Biochemist: The target is the arsenate reductase ArsC from Gammaproteobacteria, an enzyme that reduces arsenate to arsenite, and the binder is a nanobody. Both are numbered sequentially along the chain.
Target sequence: MKILFICTHNACRSILSEAIARQLGRGRIQVASAGSNPATQVHPLTLAYLRDRGYRTDGLHCKSIDALGSFGPQAVVTVCDQAAQEPCPVWLRTALKVHWGLPDPSRQAGSDQDRAECFARVIATIEQRIARLLEQPFETMDAEQLTCLLGDAGGQG
Starting nanobody: QVQLVESGGGLVQAGGSLRLSCAASESIENFLIMGWFRQAPGPEREFVATIFIFGSVTYYRNSVKGRFTISRDNAKNTVYLQMNNMKPEDTAVYYCAAADSALARTPSAYKYWGQGTQVTVSS

A model of the two together, with the target as the first chain:
Amino acid sequence: MKILFICTHNACRSILSEAIARQLGRGRIQVASAGSNPATQVHPLTLAYLRDRGYRTDGLHCKSIDALGSFGPQAVVTVCDQAAQEPCPVWLRTALKVHWGLPDPSRQAGSDQDRAECFARVIATIEQRIARLLEQPFETMDAEQLTCLLGDAGGQG
Amino acid sequence: QVQLVESGGGLVQAGGSLRLSCAASESIENFLIMGWFRQAPGPEREFVATIFIFGSVTYYRNSVKGRFTISRDNAKNTVYLQMNNMKPEDTAVYYCAAADSALARTPSAYKYWGQGTQVTVSS
């Protein structure tokens, strides 16, 4: 299944989602991420917390949705509320759309420990969503079944 | 040729604790999940617990939730099962298993198996 994760800046939540889905999905999931208004770099803590958990971070970078015109996703997953409200580019109109909202751990107020705990919760949420997808034979599902599966997988967030 | 070796089995009194270890002959990062199954007298291996080798996802049989904890140390290529507040019904041969599948509860989805370790809980 080809999945495109979208958030506004493509610096934290969509990058976390891409890295985790790529590692856990192995050959079953092909994944990319993008932003509607991409940042100049991936947030350093995003990369640090991924590496600490053994996720590969090679090639993770901020990029615009338009840079992925050849990717051809079957599903577009918005991970921030702002991106969920933005108009879909024409070339994405045939993709299944689902919202898997996440709090932004890079903007967590408080101590470094408070921020680390927020990152841990967001990462765990993504891991559980991907694990739920992987329990299903989504390769044999039609568009209606996939839409239902994607909605159910995101429902514990 | 993957080998999984369980250790830490034995006799424990009801209410006691035991910690099982499962050492893999290669990096456990080659798998998606590792888990524990048990077989009491009867035809089927019963799911106990599973852990994803990356991240924090774990699954437990309902009857062991809150009493058993699965954990891993990737650097040591080892998965653990901490069993607390043990009951006579926990008596079984415990098997370590590994898979490239996410079907955590299904024994047939696991490709590699250990030889098993006996756990006996006396009343």
How does the starting design sit on the target?

Structural biologist: Everything we discuss here, structures and outcomes alike, is computed; nothing has been measured. In the model, the nanobody lies across helices and a nearby loop of the target. From CDR1, the backbone of Phe31 hydrogen-bonds to target Arg26, and Leu32 packs against target Leu24 and Arg26. In CDR2, Phe52 rests on target Ala131, Phe54 on target Gln23, and Val57 on target Glu127, Gln128 and Ala131. Ser56 hydrogen-bonds to target Glu127 through both backbone and side chain, while Tyr59 hydrogen-bonds to target Glu135. CDR3 adds Ala102 against target Leu134 and Leu103 against target Glu135.

Biochemist: Take a mutant with serine in place of Gly55, tyrosine in place of Ser56 and valine in place of Tyr59. How does it compare with this reference?

Structural biologist: It ranks far lower, so the reference stays. The model no longer places the nanobody reliably, which leaves no new contacts to compare. Valine cannot make the hydrogen bond that Tyr59 gives target Glu135, which may contribute, but the three replacements cannot be separated.

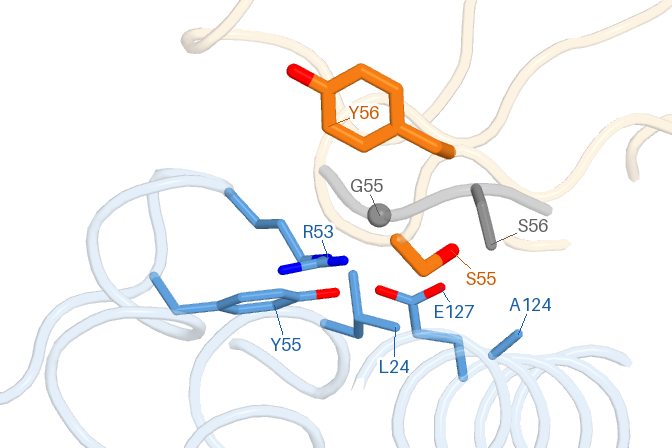
Serine in place of Gly55 and tyrosine in place of Ser56, laid onto the reference's pose, with old side chains gray, new ones orange, and target Leu24, Arg53, Tyr55, Ala124 and Glu127 blue. Only one of the repeated predictions is pictured each time, with dashes for its possible hydrogen bonds; a bond that most other predictions lack is treated as absent in the text.

Biochemist: Now a single replacement, histidine in place of Gly55. That glycine only grazes target Tyr55 and Glu127. What does the side chain do?

Structural biologist: The calculation strongly disfavors it, and the reference is unchanged. Again the predicted placement cannot be trusted. Glycine has no side chain, so the likely problem is the added bulk so close to the target.

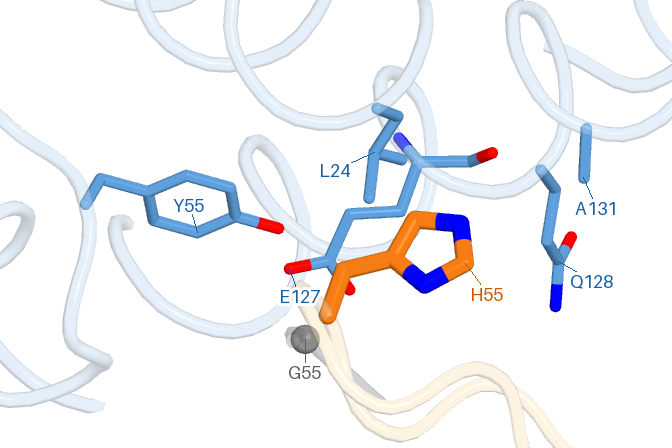
Histidine in place of Gly55, laid onto the reference's pose, with target Leu24, Tyr55, Glu127, Gln128 and Ala131.

Biochemist: The next mutant has histidine in place of Phe31, valine in place of Phe54 and valine in place of Gly55. What is the verdict?

Structural biologist: Predicted to be severely damaging; the reference holds. No dependable interface is modelled. Valine offers less surface than Phe54 for packing on target Gln23, and position 55 again gains a side chain. Either could matter, and the combination does not say which.

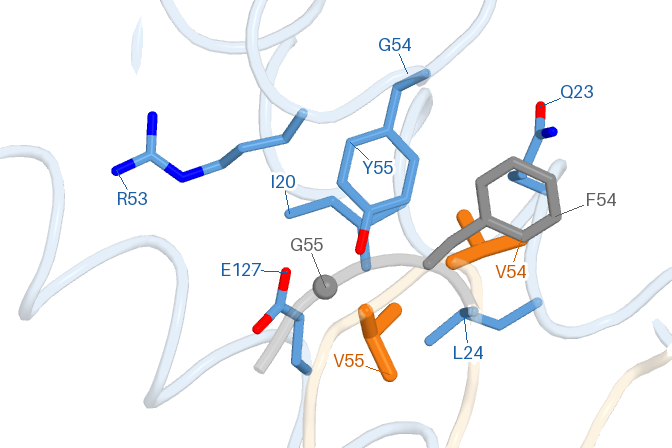
Valine in place of Phe54 and of Gly55, laid onto the reference's pose, with target Ile20, Gln23, Leu24, Arg53, Gly54, Tyr55 and Glu127.

Biochemist: Consider aspartate in place of Lys111, in CDR3. This lysine has no steady contact with the target. Does reversing its charge matter?

Structural biologist: It is superior by the score, and this mutant becomes the new reference. Yet Asp111 does not make a steady target contact either, so the contacts leave the gain unexplained.

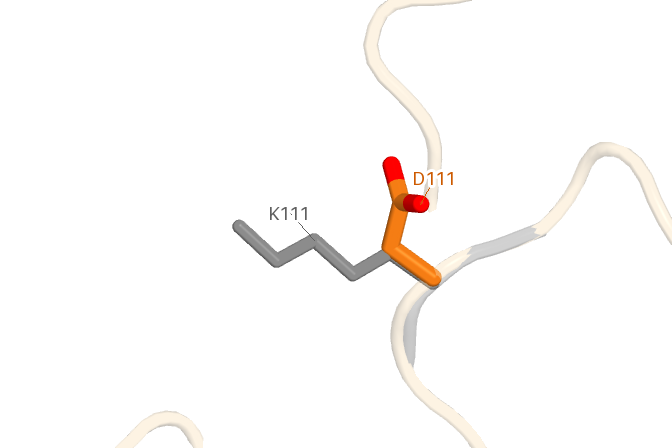
Aspartate in place of Lys111, with no target residue close enough to be drawn.

Biochemist: On that background, try tyrosine in place of Phe54, arginine in place of Tyr59 and methionine in place of Asp100. Asp100 forms a salt bridge with target Arg26. How does the trio do?

Structural biologist: It is inferior by the score, so the reference remains. Tyr54 keeps its packing on target Gln23 and adds a hydrogen bond there. Arg59 gains a salt bridge with target Glu135 and a hydrogen bond to target Gln128. Against that, uncharged Met100 cannot keep the salt bridge, Asn30 loses its backbone hydrogen bond to target Arg26, and Leu32 loses target Leu24. Those losses plausibly outweigh the gains, though no single replacement can be blamed.

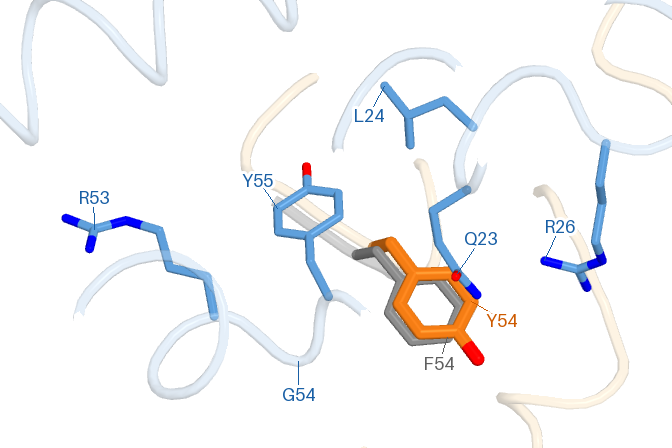
Tyrosine in place of Phe54, with target Gln23, Leu24, Arg26, Arg53, Gly54 and Tyr55.

Biochemist: What about alanine in place of Pro107, a CDR3 residue without steady target contact?

Structural biologist: It is predicted to be tolerated, ranking level with the reference, which is kept. Ala107 touches nothing steadily either. Nearby Arg105 picks up a salt bridge with target Glu135, but that brings no visible benefit in the ranking.

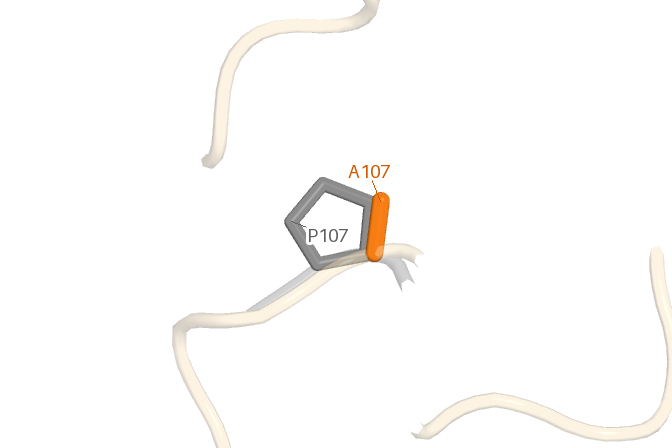
Alanine in place of Pro107, with no target residue close enough to be drawn.

Biochemist: Combine that same alanine in place of Pro107 with tryptophan in place of Phe31 and tyrosine in place of Phe52. Where does this mutant rank?

Structural biologist: Higher than the reference, and it takes over that role. Tyr52 still packs on target Ala131 and now reaches target Leu24 as well, while Trp31, like Phe31 before it, only brushes target Arg26. The wider contact of Tyr52 may help. Since the alanine alone is neutral, the gain more likely comes from the two aromatic replacements, but their shares are unknown.

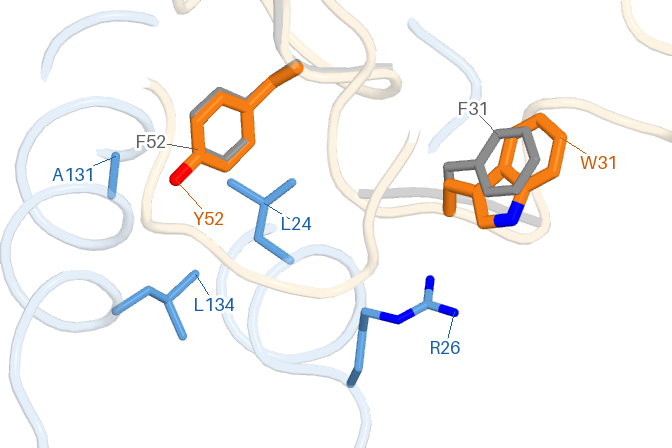
Tyrosine in place of Phe52 and tryptophan in place of Phe31, with target Leu24, Arg26, Ala131 and Leu134.

Biochemist: In this reference, Phe54 packs on target Gln23, Gly54 and Tyr55. What follows from lysine in place of Phe54?

Structural biologist: A far lower rank, so the reference stands. Lys54 hydrogen-bonds to target Gln23 but gives up the packing, and Tyr52 loses target Leu24. A charged, flexible chain probably cannot replace an aromatic ring here.

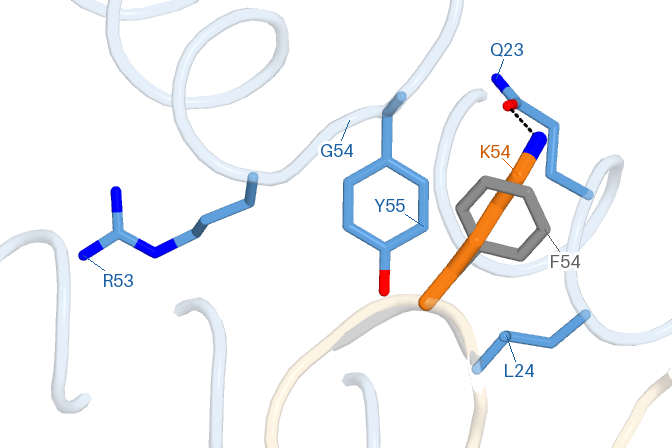
Lysine in place of Phe54, with target Gln23, Leu24, Arg53, Gly54 and Tyr55.

Biochemist: And if the ring gets larger, with tryptophan in place of Phe54?

Structural biologist: That too is strongly disfavored by the calculation, and the reference does not change. Trp54 keeps all the packing of Phe54 and adds target Leu24, but Tyr52 loses its own contact with Leu24. The larger ring may crowd out its neighbor, though the contacts hardly account for so large a drop.

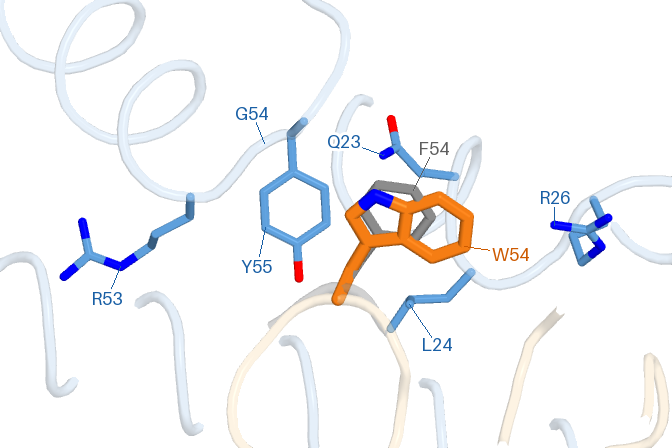
Tryptophan in place of Phe54, with target Gln23, Leu24, Arg26, Arg53, Gly54 and Tyr55.

Biochemist: The next mutant has phenylalanine in place of Trp31, phenylalanine in place of Tyr52 and serine in place of Ala99, which has no steady target contact. Is it an advance?

Structural biologist: No, it ranks lower, and the reference is retained. The backbone of Phe31 does hydrogen-bond to target Arg26. However, Phe52 keeps only target Ala131, losing Leu24, and Phe54 loses target Tyr55. The thinner packing fits the lower rank, but Ser99 was changed too, so the cause stays open.

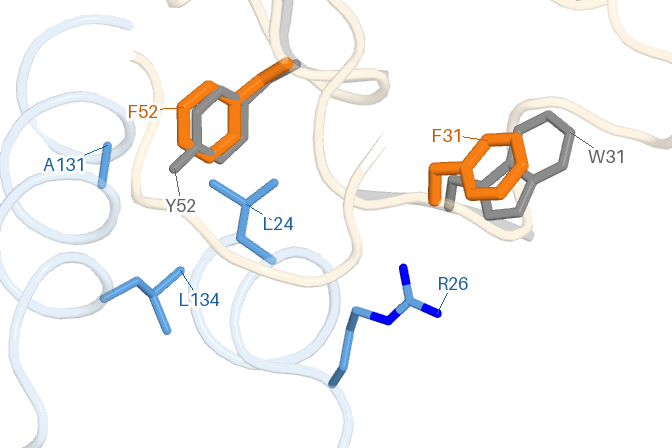
Phenylalanine in place of Tyr52 and of Trp31, with target Leu24, Arg26, Ala131 and Leu134.

Biochemist: Then valine in place of Leu32, phenylalanine in place of Tyr52 and leucine in place of Phe54. How does this set score?

Structural biologist: Below the reference, which is kept. Phe52 and Leu54 retain the packing partners of the residues they replace. The smaller Val32 holds target Arg26 but not Leu24, and Tyr59 swaps its hydrogen bond to target Glu135 for one to the backbone of target Ala131. The lost Leu32 packing may weigh here, but the three changes are not separated.

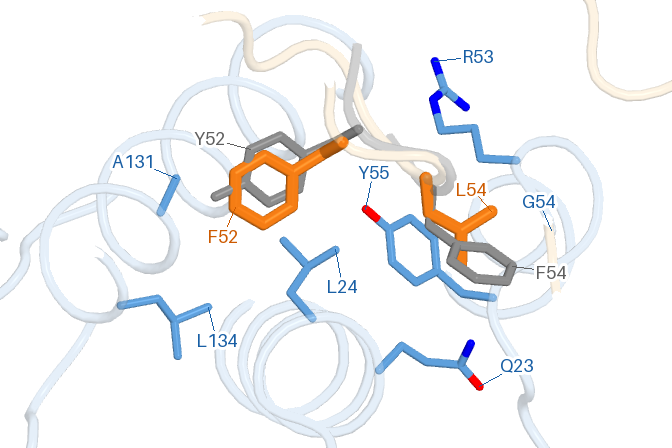
Leucine in place of Phe54 and phenylalanine in place of Tyr52, with target Gln23, Leu24, Arg53, Gly54, Tyr55, Ala131 and Leu134.

Biochemist: Next come arginine in place of Gly55, glycine in place of Asp100 and phenylalanine in place of Ala102, the residue packed on target Leu134. What happens?

Structural biologist: This mutant is predicted to be highly damaging, so the reference carries on. The model finds no reliable arrangement. Glycine cannot form the salt bridge of Asp100 with target Arg26, a plausible part of the cost, alongside new bulk at positions 55 and 102.

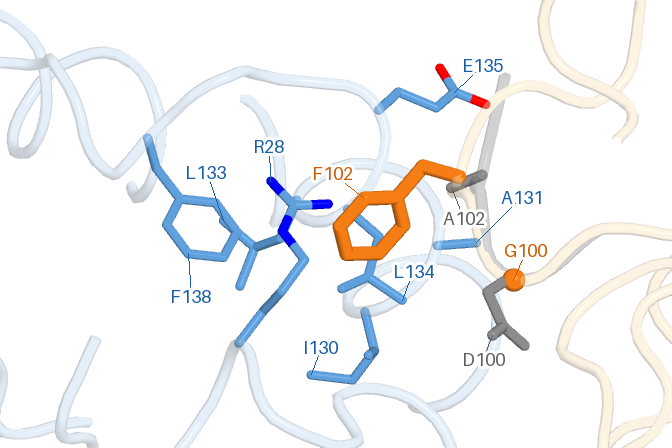
Phenylalanine in place of Ala102 and glycine in place of Asp100, laid onto the reference's pose, with target Arg28, Ile130, Ala131, Leu133, Leu134, Glu135 and Phe138.

Biochemist: Val57 packs on target Glu127, Gln128 and Ala131. What does serine in place of Val57 do on its own?

Structural biologist: It ranks far below the reference, which stays in place, and the interface is no longer confidently predicted. Serine is smaller and more polar, so it probably cannot supply the same nonpolar packing.

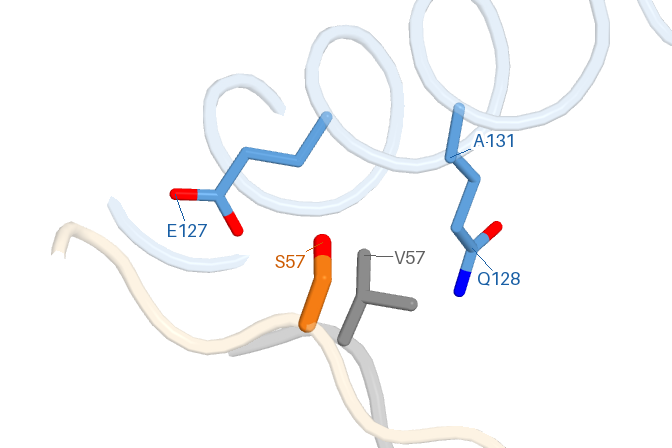
Serine in place of Val57, with target Glu127, Gln128 and Ala131.

Biochemist: Now histidine in place of Tyr52, valine in place of Gly55 and phenylalanine in place of Tyr59. Does the calculation accept them?

Structural biologist: It strongly disfavors them, and the reference is untouched. With no trustworthy pose, contacts cannot be compared. Phenylalanine lacks the hydroxyl that lets Tyr59 hydrogen-bond to target Glu135, one possible factor among three.

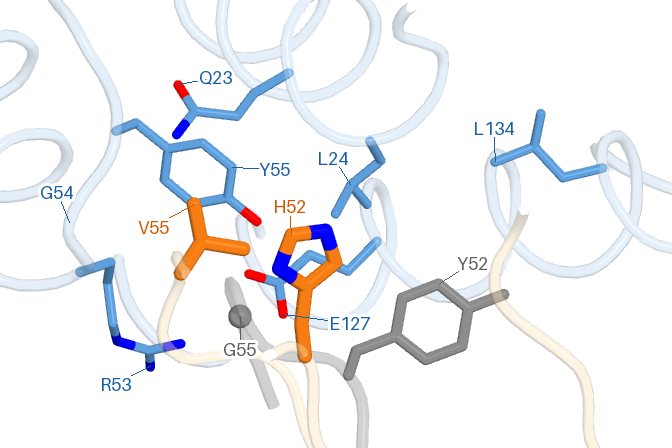
Histidine in place of Tyr52 and valine in place of Gly55, with target Gln23, Leu24, Arg53, Gly54, Tyr55, Glu127 and Leu134.

Biochemist: Keep phenylalanine in place of Tyr59, but pair it with aspartate in place of Glu29, which just grazes target Arg26, and tryptophan in place of Tyr52. What is the result?

Structural biologist: Far inferior by the score; the reference survives. The predicted placement is again unreliable. Asp29 keeps the negative charge, while Phe59 again lacks the hydroxyl and Trp52 is bulkier than tyrosine. Which of these matters cannot be told.

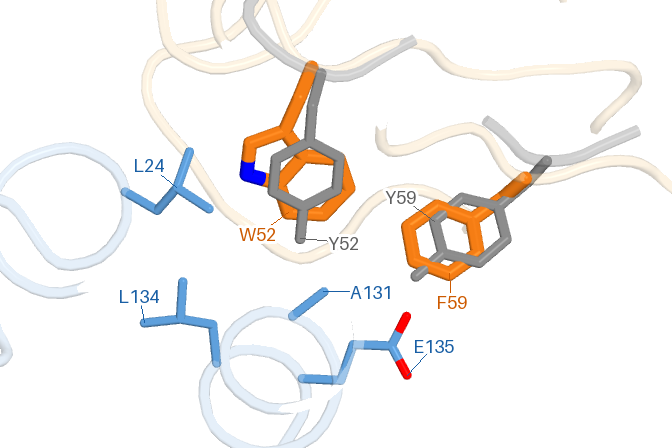
Tryptophan in place of Tyr52 and phenylalanine in place of Tyr59, with target Leu24, Ala131, Leu134 and Glu135.

Biochemist: And tyrosine in place of Gly55, alone?

Structural biologist: It ranks far lower, leaving the reference as it was. No confident interface emerges. As with histidine, a large side chain at this close approach is the likeliest difficulty.

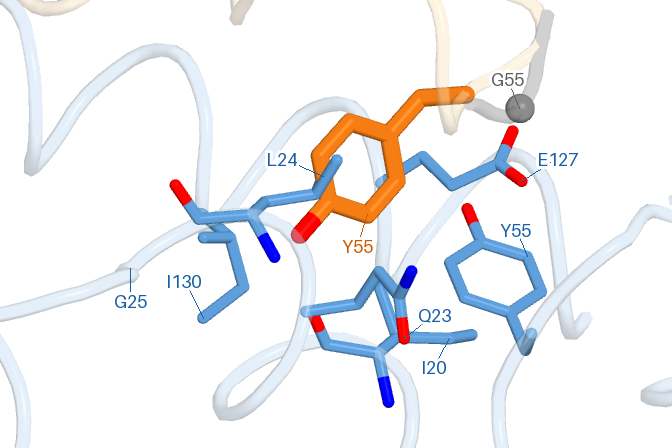
Tyrosine in place of Gly55, laid onto the reference's pose, with target Ile20, Gln23, Leu24, Gly25, Tyr55, Glu127 and Ile130.

Biochemist: Which design stands at the end?

Structural biologist: The mutant with Trp31, Tyr52, Ala107 and Asp111. It ranks far above the starting design, and its predicted interface is confident.
Final nanobody: QVQLVESGGGLVQAGGSLRLSCAASESIENWLIMGWFRQAPGPEREFVATIYIFGSVTYYRNSVKGRFTISRDNAKNTVYLQMNNMKPEDTAVYYCAAADSALARTASAYDYWGQGTQVTVSS

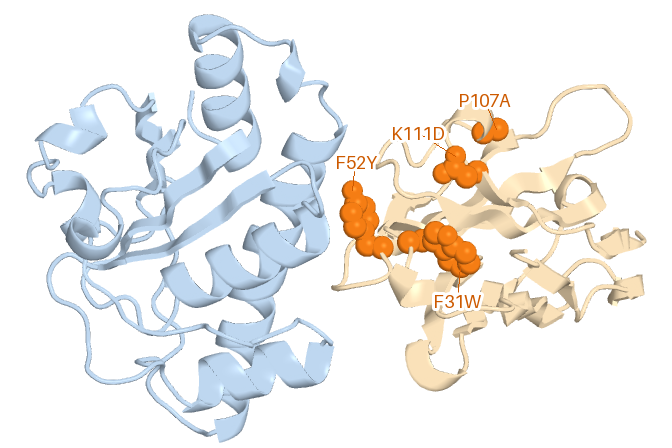
The whole final complex, with the target pale blue, the nanobody pale orange, and the side chains that differ from the start as orange spheres.

Biochemist: So what does this target want from a binder?

Structural biologist: The predictions favor a close-fitting CDR2. Position 55 should stay glycine: histidine and tyrosine each fail alone, and every mutant with another side chain there fails too. Position 57 needs valine's nonpolar packing on target Glu127, Gln128 and Ala131, not serine. Position 54 suits phenylalanine, against target Gln23, Gly54 and Tyr55; lysine and tryptophan are both poor alone, and the other substitutes appear only in losing combinations.

Tyrosine looks best at position 52, spanning target Leu24 and Ala131, though it was never tested alone. Tyr59, bonded to target Glu135, is also worth keeping; valine, arginine and phenylalanine there all sit in losing mutants, but never by themselves. The same caution covers Ser56 with target Glu127, Leu32 with target Leu24 and Arg26, the Asp100 salt bridge with target Arg26, and small Ala102 beside target Leu134.

Away from the contacts, aspartate at position 111 is favored for reasons the model does not show, and position 107 accepts alanine. Above all, avoid bulk at position 55, and do not assume that an added hydrogen bond or salt bridge will repay lost packing.